Researcher: The target is a bacterial Peptidase A2 domain-containing protein, possibly just one domain of it, with this sequence: MFWVRFDPTRPDVRFWARLLSLRGIVWCEMVLDTGSSRTVLDERLLARAGYDLIASPKVTVTTASGRMEAKIVTVRQISALGISADDFPVLAMPLSQPLGIDGLLGLDFLRLRNLFCNFEKGILLTLPFSRNLTHRFALSAQIFAAL

The starting minibinder is: MEWIEYTISPEARRELTNSPEFEDLLERAERVRVRVTDDDELVLDIVARIDGELRRLRFRFPLR

Here is the predicted structure of the unmutated complex.
Amino acid sequence: MFWVRFDPTRPDVRFWARLLSLRGIVWCEMVLDTGSSRTVLDERLLARAGYDLIASPKVTVTTASGRMEAKIVTVRQISALGISADDFPVLAMPLSQPLGIDGLLGLDFLRLRNLFCNFEKGILLTLPFSRNLTHRFALSAQIFAAL
Amino acid sequence: MEWIEYTISPEARRELTNSPEFEDLLERAERVRVRVTDDDELVLDIVARIDGELRRLRFRFPLR
């Protein structure tokens, strides 16, 4: 289980992601984007992190503003909202500088856990998927006594 | 049926939420309900089978 607080008065939901790059750890300010099938990172951030955009495959993507060219970059690891994804393909494309964001976290990443959002209190929460299991649960009584 | 209620101190929160046992409880739960109270608490209502018995567990987490 993982949660972060966000400012619910903003027009978007922002949080930090950790990018493990060839040059170390890069912190990325991300926007929650349940309207996108793909996660996007700013192409300049990826270049500064040491990813080779020239050698990366090109794709055409459809956006609300039309068709755009992007690159596919497989990042070593991206972590956000209690989720870590290794060798994760992202779209590299230019993002608006005035907005000050580094990327959009799309459904390809978000679908890895259950996502809950409370706009009244500004809480973004992830929970593991429920399994249909008949196995015995063995939560330690010592953990409960300490609580 | 009655809820077994736990109030999780900020000091105990990381130990509980990082525990494999708590993660397994969430994964095996038949129902999980999430709410945030006016007192800034995150509340998880969990229904799960433990030793063949259906248990109702309530976890309260301060959000400070």

Modeller: Every structure and outcome here is a computed prediction, with no measured affinity behind it.

Researcher: What is the expected affinity change for the binder's E27D and V34I variant?

Modeller: A decrease. E27, in the second helix, forms a salt bridge and a backbone hydrogen bond with target R131, while V34, in the second strand, lies against target F116 and L125. The variant cannot be placed reliably. Aspartate may be too short for the bridge, or isoleucine too bulky for the patch.

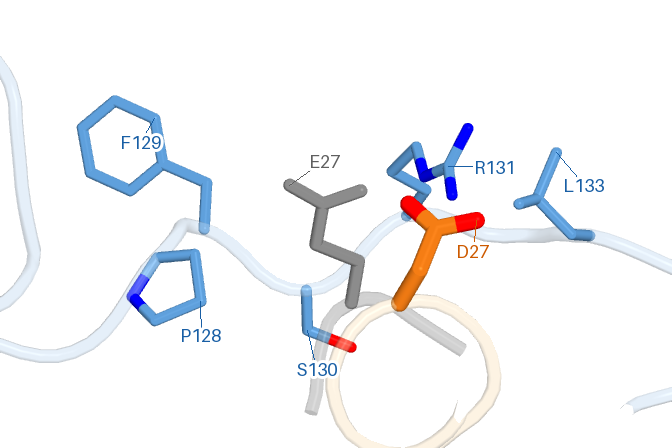
E27D is overlaid on the earlier pose near target P128 and R131, with the old side chain gray, the new one orange and target residues blue. Here and below, any dashes link polar atoms that lie close in one sampled model; some don't hold up in repeat predictions, and the text doesn't count them.

Researcher: Can the T17G and L42K variant out-bind the starting design?

Modeller: No, it is predicted to fall short. T17, in the first helix, touches target M1, and L42, in the third strand, sits against target W3 and L125. The new binding position is uncertain. Glycine can loosen a helix, and lysine brings charge to a greasy surface, so either could be responsible.

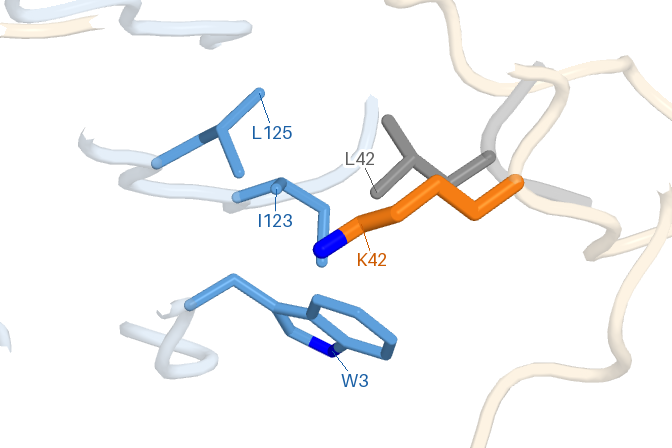
L42K is overlaid on the earlier pose beside target W3, I123 and L125.

Researcher: Could you check whether R28H with V36E gives the target a stronger partner?

Modeller: No, a weaker one is predicted. R28, in the second helix, rests on target H135 and F137 and hydrogen-bonds to the target's R136 backbone, though it is near the like-charged R131. V36, in the second strand, meets target N118 and K121. Glutamate might seem to suit that lysine, but no dependable complex emerges to explain the loss.

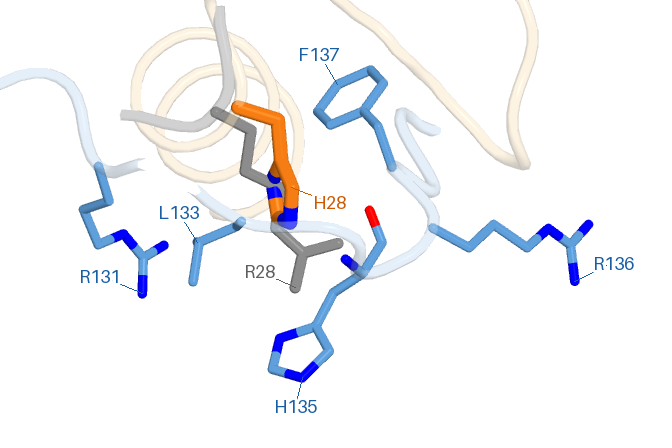
R28H is overlaid on the earlier pose near target R131, H135, R136 and F137.

Researcher: What would you expect E23S and E27S to do to binding strength, if anything?

Modeller: Probably weaken it. Both glutamates are in the second helix. E23 pairs with target R113 and hydrogen-bonds to the target's M1 backbone, and E27 pairs with target R131. The variant's placement is unclear, but short, neutral serines cannot replace either salt bridge.

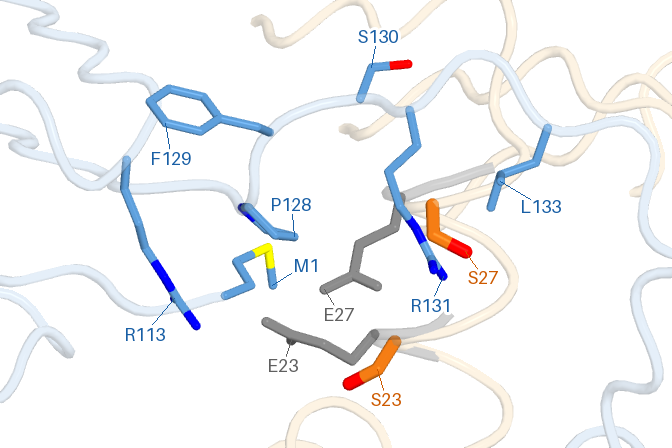
E23S and E27S are overlaid on the earlier pose near target M1, R113, P128 and R131.

Researcher: Does T17A with D40W help or hurt?

Modeller: It helps, according to the prediction. Where T17 simply touched target M1, A17 makes a backbone hydrogen bond with it and meets target W3. In the third strand, W40 gives up the aspartate's salt bridge to target K121 and lies against target R5 and K121 instead. Alanine may let the helix approach more closely, and a broad ring suits those long side chains, though neither mutation can take sole credit. Both are kept in the best design so far.

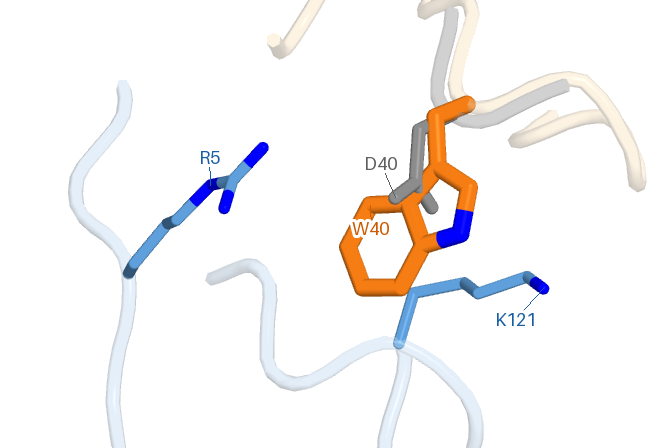
D40W is shown with target R5 and K121.

Researcher: Relative to that design, is the E15I and R28N variant a tighter or a looser binder?

Modeller: Much looser, as modelled. E15, in the first helix, has no lasting target contact, while R28 now leans on target R136 and F137. The variant has no trustworthy position. Exposing a greasy isoleucine or shortening residue 28 could cost something, but the contacts cannot say which.

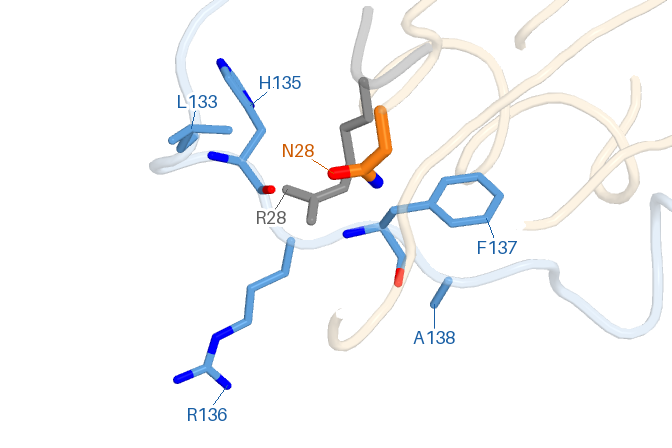
R28N is overlaid on the earlier pose near target H135, R136 and F137.

Researcher: What affinity change is expected from E27L and R49L?

Modeller: A large decrease. E27 touches target P128 and shares a backbone hydrogen bond with target R131, while R49, in the third strand, only grazes target F137. Their replacements cannot be located with confidence. Position 27 may favor a long, acidic side chain near that arginine, although it has never changed alone.

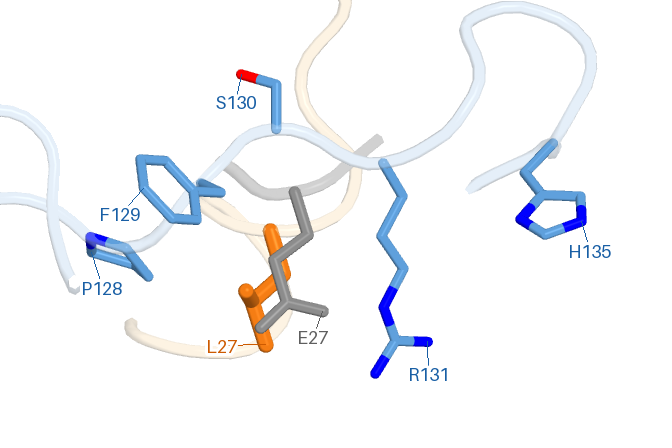
E27L is shown near target P128, S130 and R131.

Researcher: Can R28N with V34P out-bind the best design so far?

Modeller: Yes, it is predicted to. N28 trades the arginine's contacts with target R136 and F137 for glancing ones with target R131, N132 and H135. P34 keeps the valine's hold on target F116 and L125 and adds L127, while binder V36 gains target I123. Proline's compact ring may fit this hydrophobic patch well. R28N also appeared in a losing pair, so its own contribution is unclear. Both mutations are carried forward.

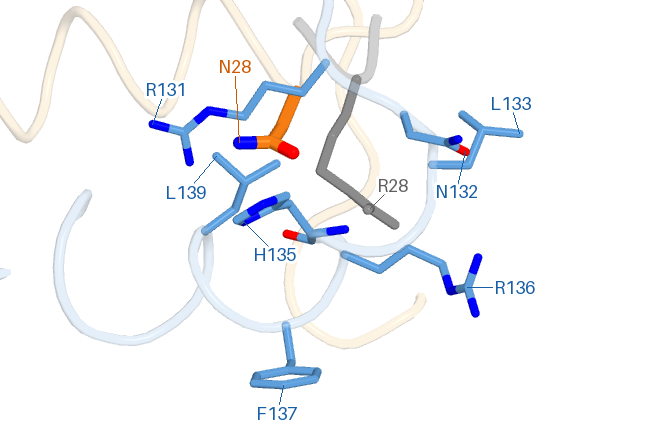
R28N is shown with target R131, N132, H135, R136 and F137.

Researcher: Would E23F with F59W give the target a stronger partner?

Modeller: No, a far weaker one in the prediction. Phenylalanine cannot reproduce E23's salt bridge to target R113 or a side-chain hydrogen bond to target M1. F59, in the fourth strand, has no consistent target contact at this stage, though a larger ring could crowd the binder's own fold. With the complex unresolved, both explanations are inferences.

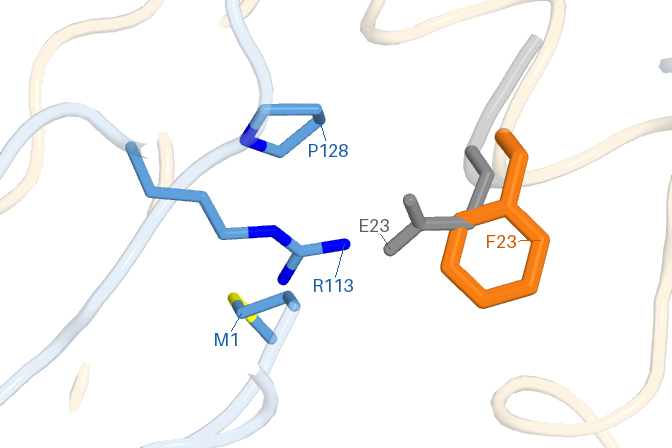
E23F is overlaid on the earlier pose near target M1, R113 and P128.

Researcher: What would you expect A17V and N28R to do to binding?

Modeller: Probably weaken it greatly. V17 touches target M1 but loses the alanine's backbone hydrogen bond there and its contact with target W3. R28 exchanges the asparagine's light contacts for target F137. Binder R14 also loses target W3, and binder L42 loses target M1. Valine branches like the original threonine, so it may hold the helix away from the target's N-terminus, although the arginine could contribute too.

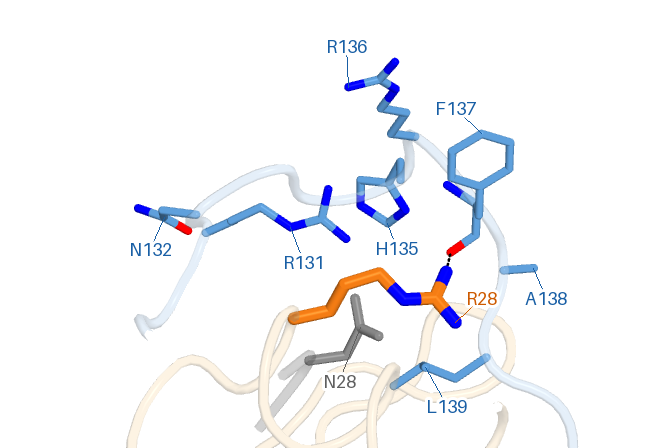
N28R is shown with target R131, H135 and F137.

Researcher: Does D24E with P34D help or hurt?

Modeller: It is predicted to hurt badly. D24, in the second helix, forms a salt bridge with target R131, and P34 nestles against target F116, L125 and L127. No convincing arrangement is found for the variant. Glutamate preserves the charge at 24, so I suspect the aspartate at 34, which would put a charge against hydrophobic side chains.

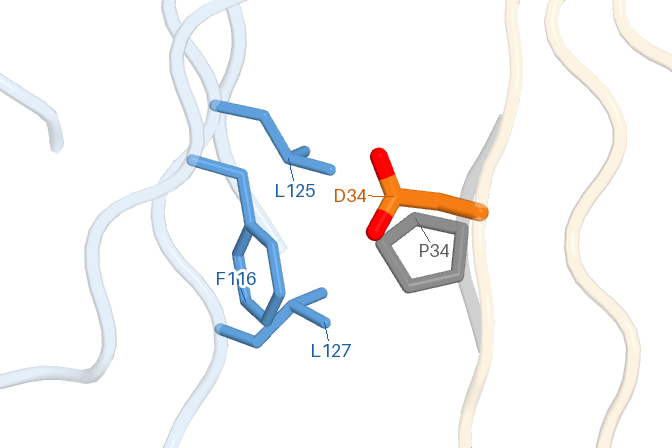
P34D is overlaid on the earlier pose beside target F116, L125 and L127.

Researcher: Is the E23I and V36L variant tighter or looser than the best design so far?

Modeller: Far looser, by prediction. Isoleucine removes the acid that links position 23 to target R113 and M1. V36 fits among target N118, K121 and I123, where leucine may need more room. The variant's position is too uncertain to confirm either idea.

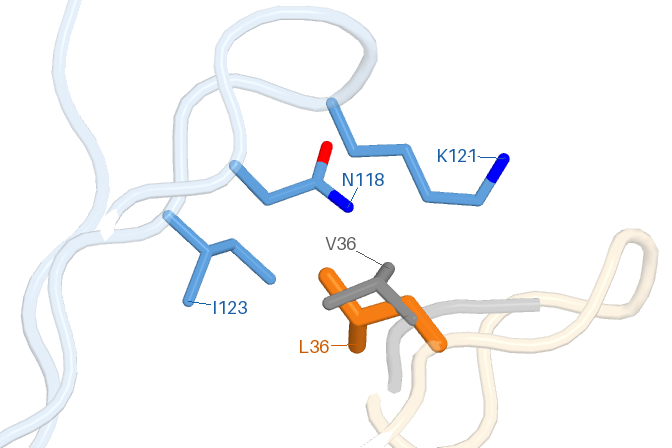
V36L is shown with target N118, K121 and I123.

Researcher: What is the expected affinity change for E23I with L26F?

Modeller: A large decrease. I23 has no stable target contact, so the links to target M1 and R113 are gone. One helical turn along, L26 touched target M1 and P128, whereas F26 meets target L127 and P128. The binder shifts, with its R14 losing target W3 and its Y6 losing target L147. Greasy contact at 26 apparently cannot make up for the missing glutamate, and the ring may add to the displacement.

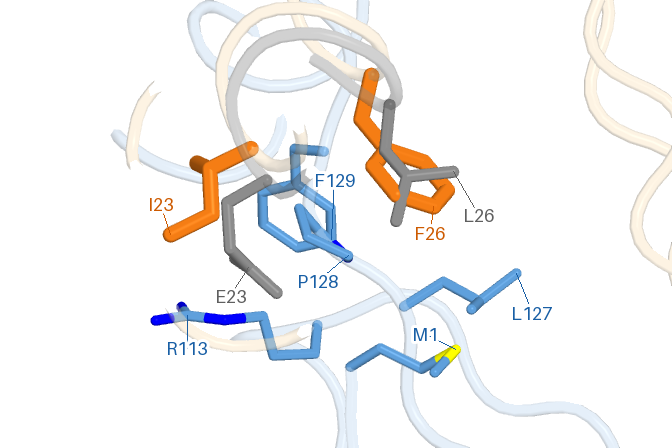
L26F and E23I are shown with target M1, R113, L127 and P128.

Researcher: Can the R14A and D51R variant out-bind the best design so far?

Modeller: No, it is expected to fall short. R14, in the first helix, lies against target W3 and hydrogen-bonds to its backbone, and alanine does neither. Loop position 51 makes no persistent target contact with either side chain. Losing the grip on target W3 is the likelier cause, though the charge reversal may matter.

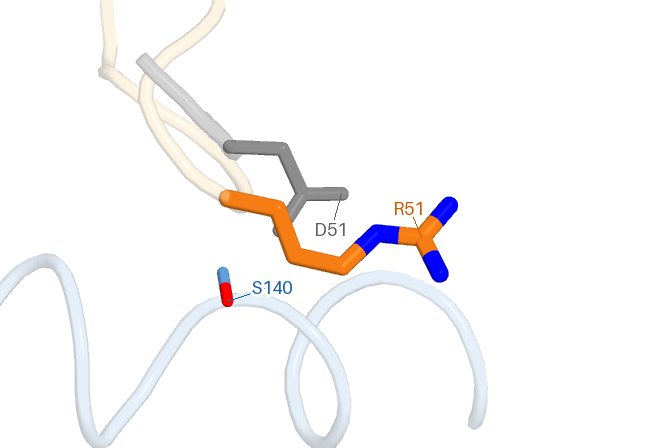
D51R is shown near target S140.

Researcher: Could you check whether E23F with I50V makes a stronger partner?

Modeller: No, the predicted partner is much weaker. E23 again loses the chemistry that suits target R113 and M1, while I50, in the third strand, only brushes target L139 before being shortened. There is no reliable view of the new contacts. Every replacement of E23 has lost, with varied accompanying mutations, which points to the glutamate.

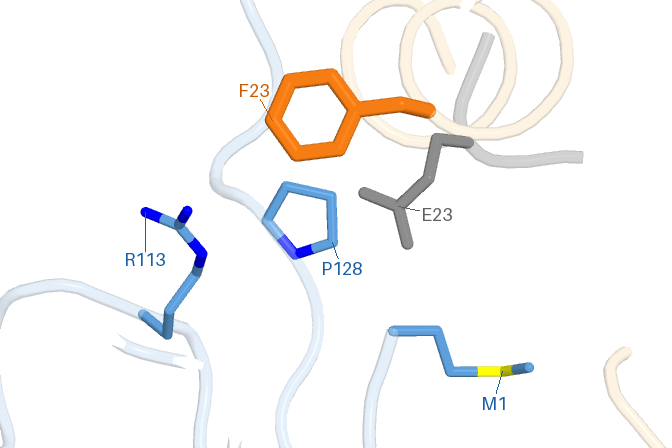
E23F is shown with target M1, R113 and P128.

Researcher: What would you expect R13A and D24E to do to binding strength?

Modeller: Probably strengthen it. A13, in the first helix, still touches target W3, as the arginine did. E24 gives up the aspartate's salt bridge with target R131 and rests against target L139. Elsewhere, binder L16 reaches target L147, binder A17 adds contact with target M1, and binder N28 hydrogen-bonds to the target's F137 backbone. Both new residues favor helices and may help the binder settle. The pair is kept, and it suggests that P34D was the main problem in the earlier D24E trial.

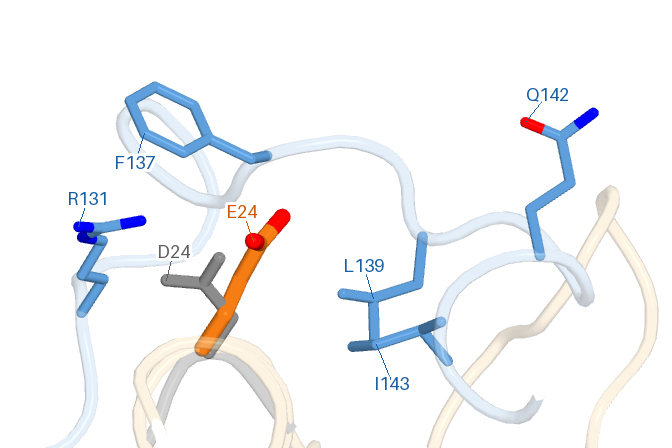
D24E is shown with target R131, F137 and L139.

Researcher: Does E21L with L44P help or hurt?

Modeller: It hurts greatly, in the prediction. E21, in the second helix, lies against target I143 and A146, and L44, in the third strand, touches target M1. The variant cannot be positioned with any assurance. Leucine looks reasonable for the first site, but proline removes a backbone hydrogen-bond donor and may disrupt the strand, even though it is accommodated at 34.

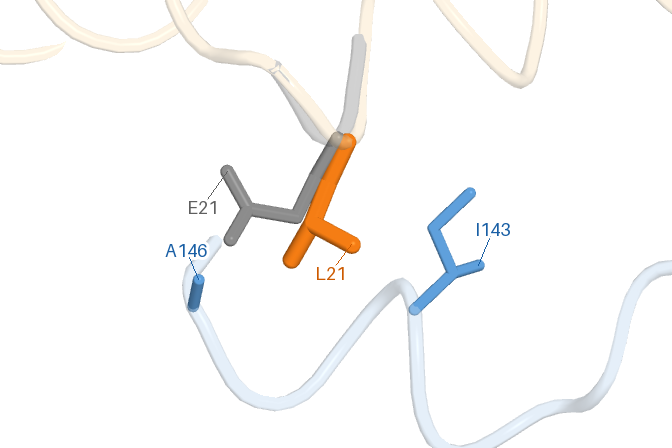
E21L is overlaid on the earlier pose near target I143 and A146.

Researcher: Which design is best overall?

Modeller: The one carrying R13A, T17A, D24E, R28N, V34P and D40W. Its modelled interface is confident, and it is predicted to bind far better than the start. Its sequence is: MEWIEYTISPEAARELANSPEFEELLENAERVRPRVTDDWELVLDIVARIDGELRRLRFRFPLR

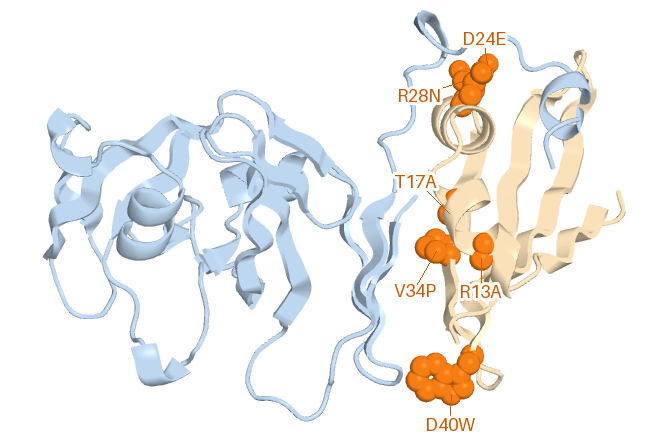
The final complex shows the target in pale blue, the binder in pale orange and the changed side chains as orange spheres.

Researcher: What does this target want from a binder?

Modeller: The predictions favor a close fit around target M1 and W3, with alanine at binder positions 13 and 17, arginine at 14, and hydrophobic F22, L42, L44, F61 and L63 nearby. They also favor glutamates at binder 23 and 27, facing target R113 and R131.

Along the target's strands, compact nonpolar residues do well: binder P34 against target F116, L125 and L127, and binder V36 against target I123. Binder W40 covers target R5 and K121. The target's C-terminal stretch takes hydrogen bonds from binder N28 and D51, and nonpolar contact from binder Y6, L16, I50, L57 and F59.

The predictions argue against replacing binder E23 or E27, trimming R14, branching at 17, charge at 34 or 42, and proline at 44. Because the mutations all came in pairs, these single-position preferences remain inferences.